The target is a UbiC transcription regulator-associated domain-containing protein from Devosiaceae.

Target sequence: MAADSEGWGMGLQFEVVDLRTDLICASEMVEGAASPEEAARRVLGIDVFRSGKRQDLVARVYWQRRGEPKNMVRLYSRPYFQ

Starting antibody Fv, with each chain numbered sequentially: VH: QVQLQESGPGLVKPSETLSLTCTVSGFSMRGYDLHWVRQAPGKGLEWLGVINWDGGTTYNTPFTSRLTISVDTSKNQFSLKLSSVTAADTAVYYCAREDGTYFAHWGQGTLVTVSS VL: EIVLTQSPDFQSVTPKEKVTITCRASQSVRRRFHWYQQKPDQSPKLLIKHASTLQSGIPSRFSGSGSGTDFTLTINSLEAEDAATYYCQQDYDDPPTFGQGTKLEIK

All structures here are predictions, and every effect on binding is computed from them rather than measured.

What does VH W53->L / VL R32->M do to the starting design? VH W53 hydrogen-bonds to the target's M72 backbone and rests against V73, while VL R32 grazes target L19.

The variant ranks lower, and the start remains the parent. No reliable pose emerges, so neither substitution can be singled out.

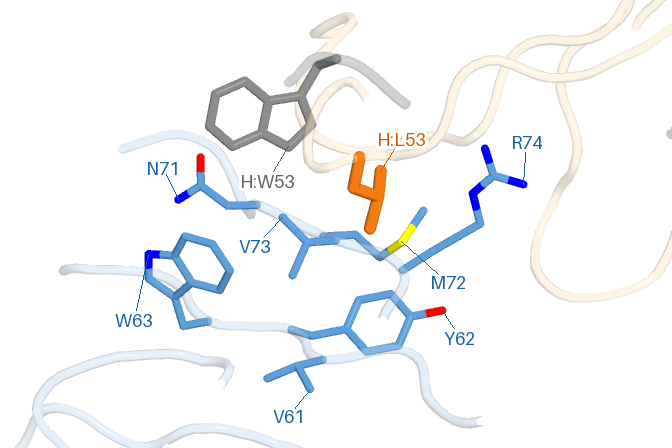
VH W53->L is overlaid on the parent's pose near target M72 and V73, with the old side chain gray, the new one orange and target residues blue. These views use one predicted model apiece and draw its polar contacts as dashes; some don't hold up in repeat predictions, and the text doesn't count them.

How does the charge reversal VH R30->E fare? The arginine lies against target N71, hydrogen-bonds to it, and shares a backbone hydrogen bond with target M72.

It is computed to be unfavorable and is dropped. The complex cannot be placed with confidence, but glutamate may be unable to reproduce the longer arginine's fit against N71.

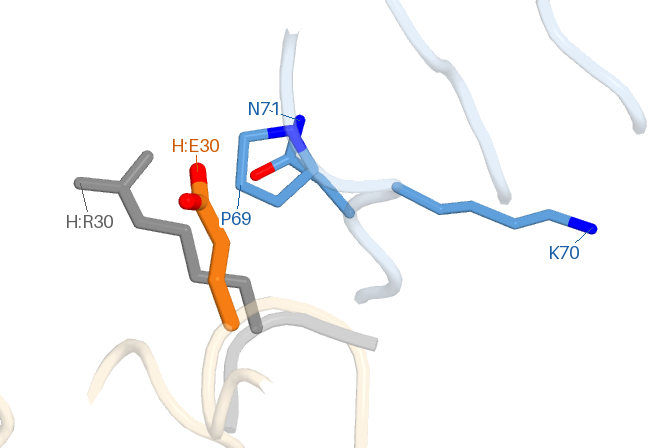
VH R30->E is overlaid on the parent's pose beside target P69, K70 and N71.

What follows from VH T57->A / VH G100->L? VH T57 has no consistent target contact, and the VH G100 backbone hydrogen-bonds to target R60.

This pair ranks higher and becomes the parent. VH A57 still has no stable contact, while VH L100 brushes target I24, R60 and Y62. Added nonpolar contact from leucine is a plausible reason, though the round does not separate the two substitutions.

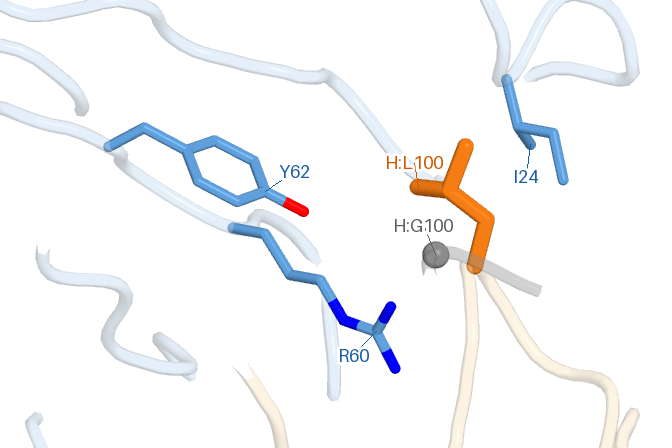
VH G100->L is shown with target I24, R60 and Y62.

VL P96 sits against target R54. What is the effect of VL P96->F?

The substitution is computed to be favorable and is kept. Phenylalanine also contacts R54, and its aromatic face may suit the arginine's flat, charged end. Elsewhere, VH G31 gains a backbone hydrogen bond with target K70, and VH S28 loses contact with target P69.

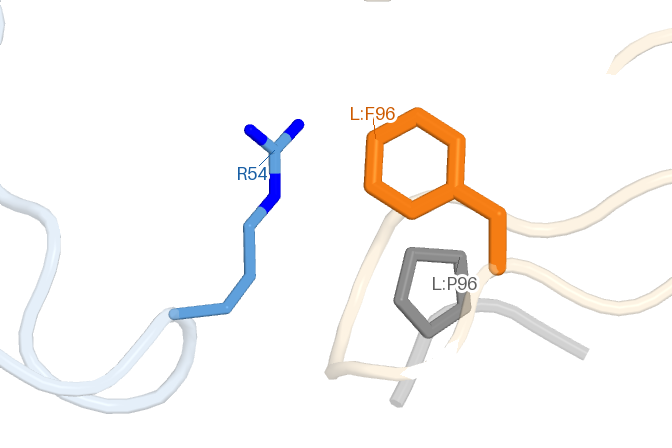
VL P96->F is shown beside target R54.

How does VH L100->I / VL R30->G compare with the parent? VH L100 now lies against target V17 and I24. VL R30 forms a salt bridge with target D22 and a hydrogen bond to the target's R20 backbone.

It ranks lower, so the parent stays. VH I100 only skims target R60 and Y62, and VL G30 holds no lasting contact. The cost could come from the missing salt bridge, the poorer packing or both.

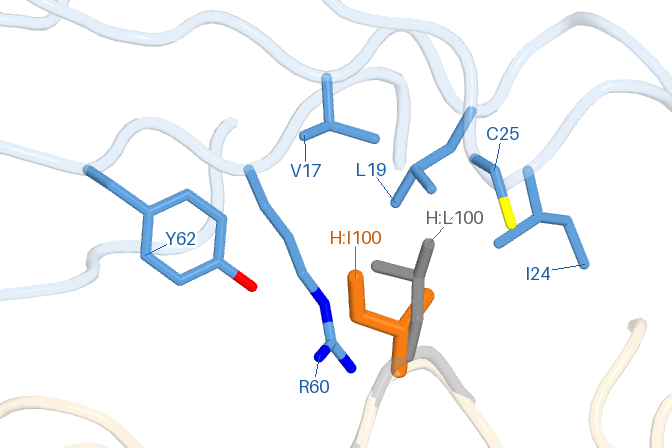
VH L100->I is shown among target V17, I24, R60 and Y62.

What happens with VL R32->L alone? In this parent, the arginine hydrogen-bonds to the target's L19 backbone and leans on I24.

The change is computed to be unfavorable and is set aside. Leucine still touches target I24, but the hydrogen bond is gone and VH L100 loses its own I24 contact. Nonpolar contact apparently cannot replace arginine's reach and hydrogen bonding.

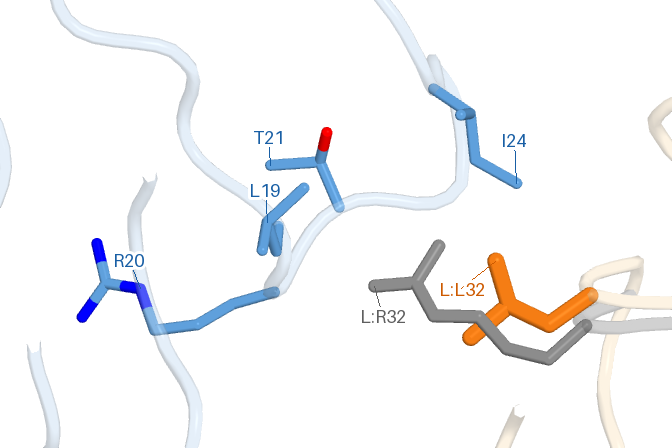
VL R32->L is shown near target L19, R20, T21 and I24.

VH N52 hydrogen-bonds to the target's M72 backbone. Where does VH N52->F rank?

It ranks far higher and is the new parent. The ring lies against target R74, suggesting a cation–π interaction. VH S28 gains a hydrogen bond to the target's K70 backbone, and VH L100 gains contact with target Y62 and a backbone hydrogen bond to R60. These gains seem to outweigh the loss of the M72 bonds from VH N52 and VH W53, the packing of VH D33 against R74, and the salt bridge from VH D54 to target R50.

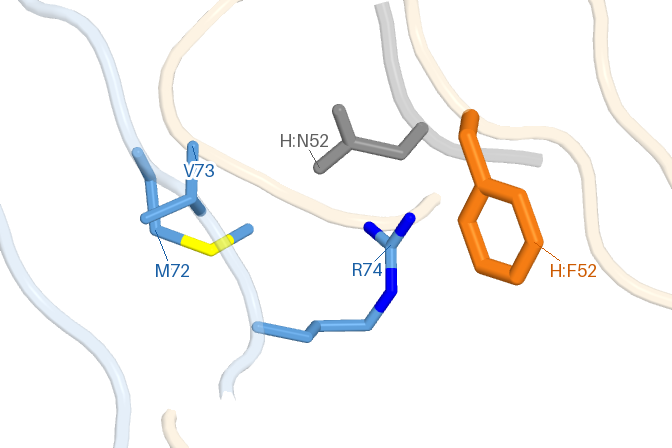
VH N52->F is shown with target M72, V73 and R74.

What comes of VH F52->E / VH L100->I? VH F52 rests on target R74, while VH L100 contacts target V17 and Y62 and bonds to R60 through its backbone.

The ranking is about the same, and the parent is retained. VH E52 lies against R74 and adds a salt bridge to it. VH I100 keeps only the backbone bond, and VL T53 loses contact with target I24. Charge pairing may stand in for the ring, although the two substitutions could also offset each other.

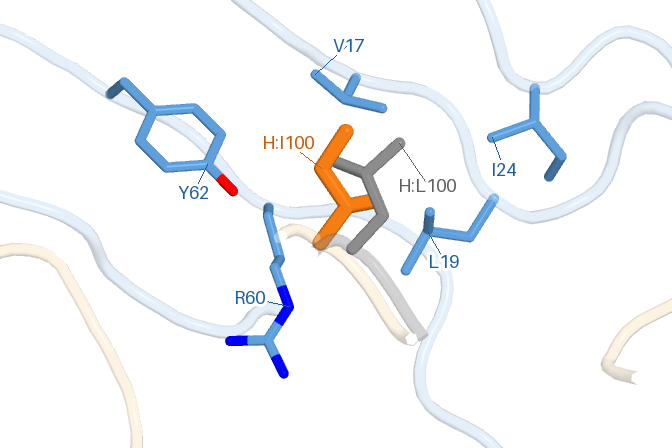
VH L100->I is shown with target V17, L19, I24, R60 and Y62.

What about VH D33->L / VL Y92->F? VH D33 forms salt bridges with target R60 and R74. VL Y92 touches target Q55 and shares a backbone hydrogen bond with it.

The pair is computed to be strongly unfavorable and is discarded, with no dependable pose. Removing a charge that serves two arginines seems more costly than removing a tyrosine hydroxyl, but neither change is tested alone.

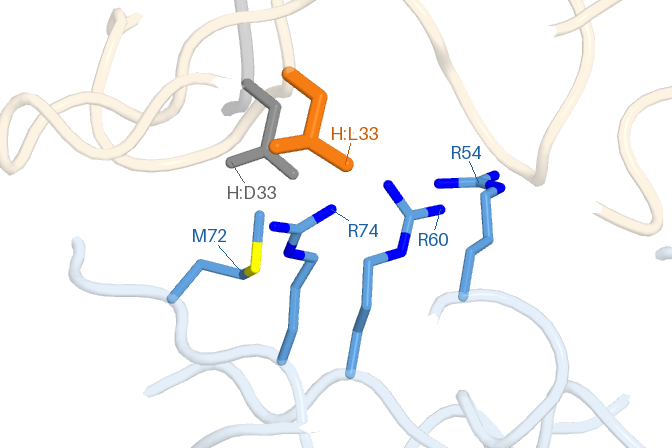
VH D33->L is shown among target R54, R60, M72 and R74.

How does the design respond to VH F52->M / VH E98->Y? VH F52 contacts target R74, and VH E98 forms salt bridges with target R54 and R60.

It ranks far lower, leaving the parent in place. The pose is too uncertain to read contacts from. Losing an acid between two arginines is a likely cause, though losing the ring at VH 52 may contribute.

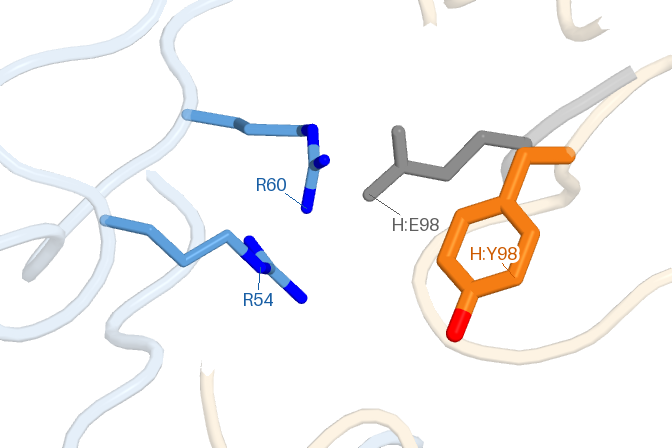
VH E98->Y is shown with target R54 and R60.

What does VH G31->P / VH W53->N bring? VH G31 lightly touches target Y62, K70, N71 and M72, and VH W53 now only grazes M72.

Together they are computed to be favorable, and both are carried forward. VH P31 settles against target Y62 and K70, VH N53 hydrogen-bonds to the M72 backbone and to R74, and VH D54 gains a salt bridge with R74. The bonds from VH S28 to K70 and from VH R30 to M72 are lost. Closer packing and more polar partners for R74 may both help.

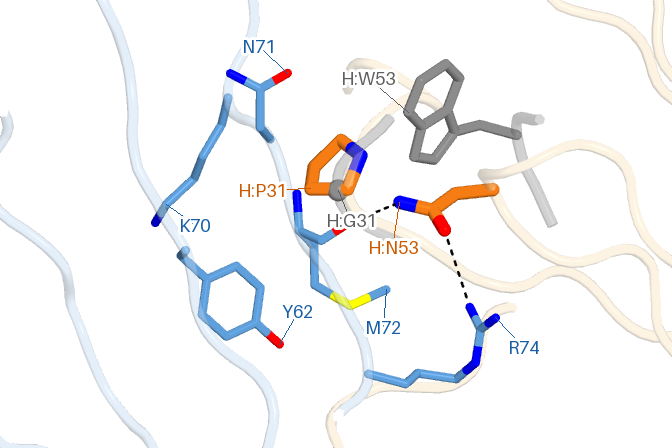
VH G31->P / VH W53->N is shown with target Y62, K70, N71, M72 and R74.

VL R32 now hydrogen-bonds to the target's L57 backbone and sits near the like charge of target R54. What does VL R32->M do?

The variant ranks lower and is not kept. Methionine rests on target L19 and VH D33 gains packing against target R74, but the L57 bond disappears, as does the VH L100 backbone bond to target R60. Those bonds probably matter more than any relief from repulsion.

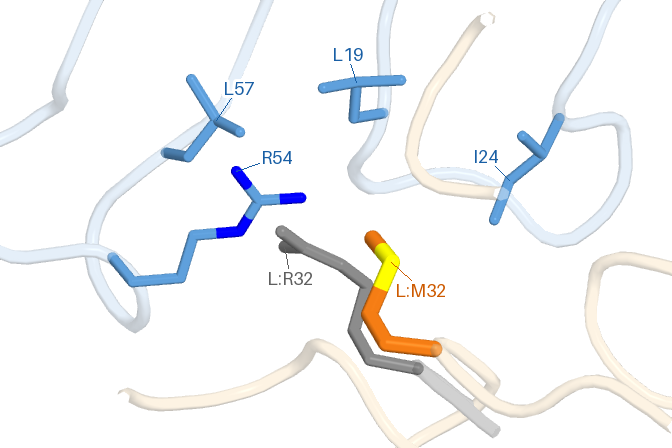
VL R32->M is shown near target L19, I24, R54 and L57.

How does VH L100->I fare by itself? The leucine contacts target V17, I24 and Y62, and its backbone bonds to R60.

The rank is essentially unchanged, and leucine stays. Isoleucine retains the V17 contact and the backbone bond, while VL D91 stops packing against target R54. This position seems to tolerate either branched shape.

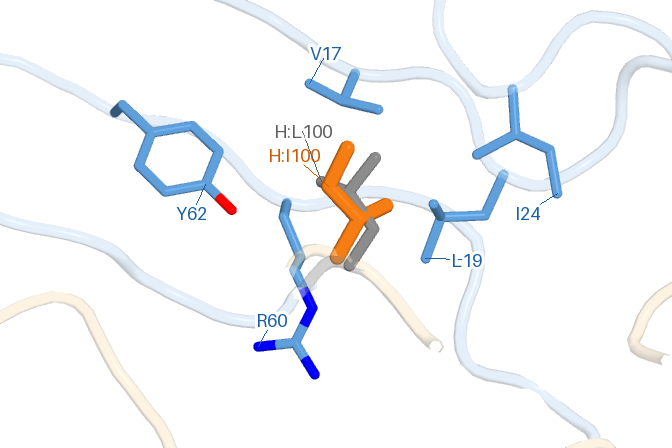
VH L100->I is shown beside target V17, I24, R60 and Y62.

What results from VH P31->Q / VH D54->Y? VH P31 lies against target Y62 and K70, and VH D54 pairs with the charge of target R74.

This round is computed to be unfavorable, so the parent stands. VH Q31 keeps only the K70 contact, and VH Y54 touches R74 without a salt bridge. VH D33 gains packing against R74, but VH R30 loses its packing against target N71, and VH L100 loses its Y62 contact and R60 bond. Either substitution could be loosening this network.

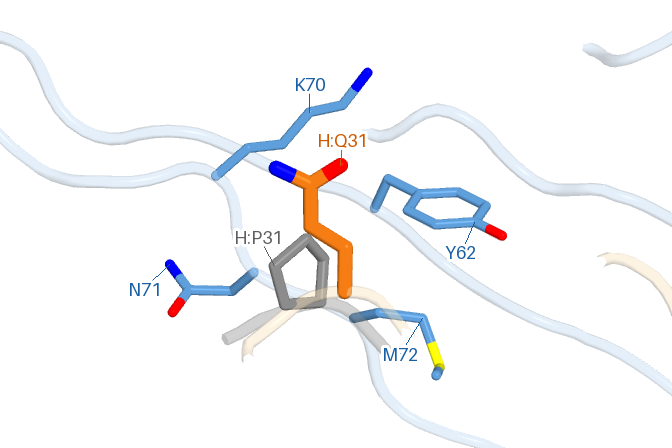
VH P31->Q is shown with target Y62, K70, N71 and M72.

Where does VH T101->K / VL D94->Q fall? VH T101 sits against target L19, and VL D94 makes glancing contact with target R54.

It ranks far lower and is dropped. No trustworthy pose is available to explain why. Both substitutions make the binder more positive, which may suit this arginine-rich surface poorly.

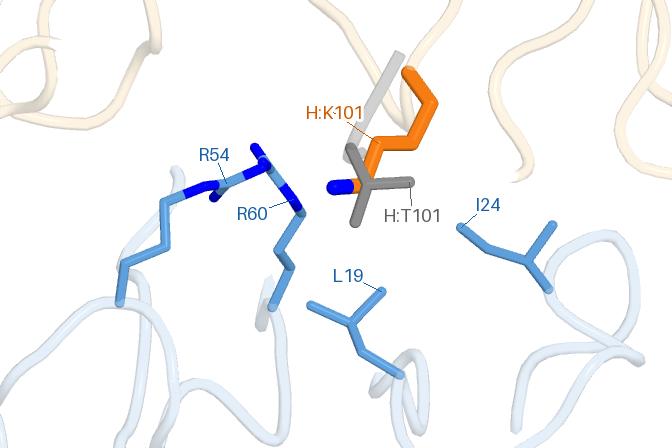
VH T101->K is shown among target L19, I24, R54 and R60.

What is the effect of VH F52->Q / VL R32->L? VH F52 rests on target R74, and VL R32 bonds to the target's L57 backbone near R54.

The combination is computed to be strongly unfavorable, and the parent is unchanged. VH Q52 touches R74 and hydrogen-bonds to it, while VL L32 just reaches target I24. VH R30 loses its packing against target N71, and VH L100 loses its links to target R60 and Y62. VL R32->L ranks lower alone in an earlier parent, so it probably explains part of the drop.

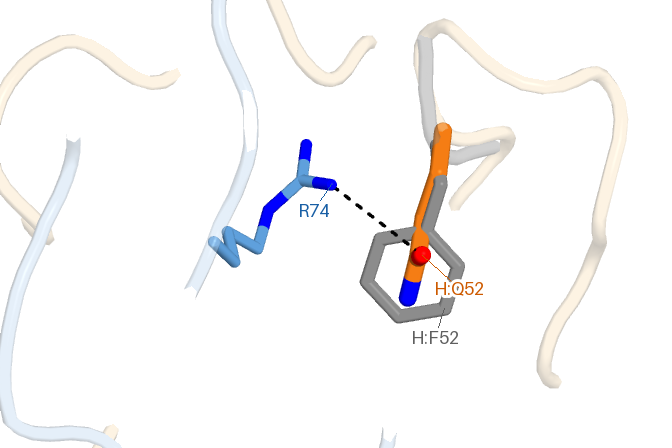
VH F52->Q is shown beside target R74.

The best design overall carries VH G31->P / VH N52->F / VH W53->N / VH T57->A / VH G100->L / VL P96->F. It ranks far higher than the start, and its interface is predicted with confidence.

Its sequence is: VH: QVQLQESGPGLVKPSETLSLTCTVSGFSMRPYDLHWVRQAPGKGLEWLGVIFNDGGATYNTPFTSRLTISVDTSKNQFSLKLSSVTAADTAVYYCAREDLTYFAHWGQGTLVTVSS VL: EIVLTQSPDFQSVTPKEKVTITCRASQSVRRRFHWYQQKPDQSPKLLIKHASTLQSGIPSRFSGSGSGTDFTLTINSLEAEDAATYYCQQDYDDPFTFGQGTKLEIK

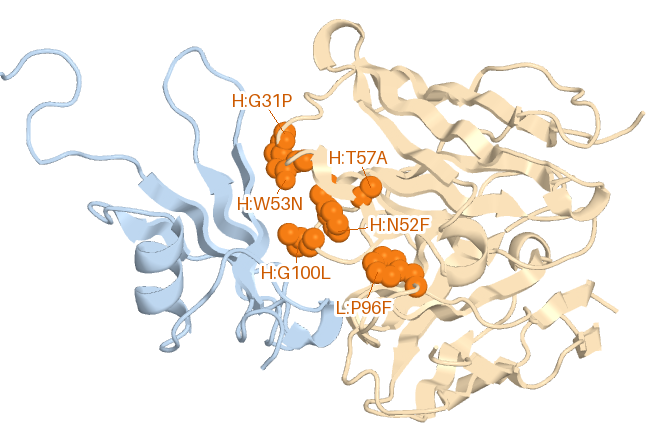
The whole final complex is shown with the target pale blue, the binder pale orange and side chains that differ from the start as orange spheres.

What, then, does this target want from a binder? The predictions favor acids facing its R54, R60 and R74, supplied by VH D33, VH D54, VH E98 and VL D91. They also favor aromatic rings against two of those arginines: VH F52 on R74 and VL F96 on R54, each supported by a single substitution. Glutamate may be an alternative at VH 52.

Around this core, they favor leucine or isoleucine at VH 100 near target V17, and the combination of a compact VH P31 with a hydrogen-bonding VH N53. VH T101 covers target L19, while VL Y92 and VL D93 meet target Q55. Despite the site's positive charge, arginine outranks the replacements tried at VH 30 and VL 32, where it makes specific hydrogen bonds.

The changes to avoid are an acid at VH 30 and a nonpolar side chain at VL 32. Removing the acids at VH 33, VH 54 or VH 98, or placing lysine at VH 101, also looks risky, though that evidence comes only from paired substitutions.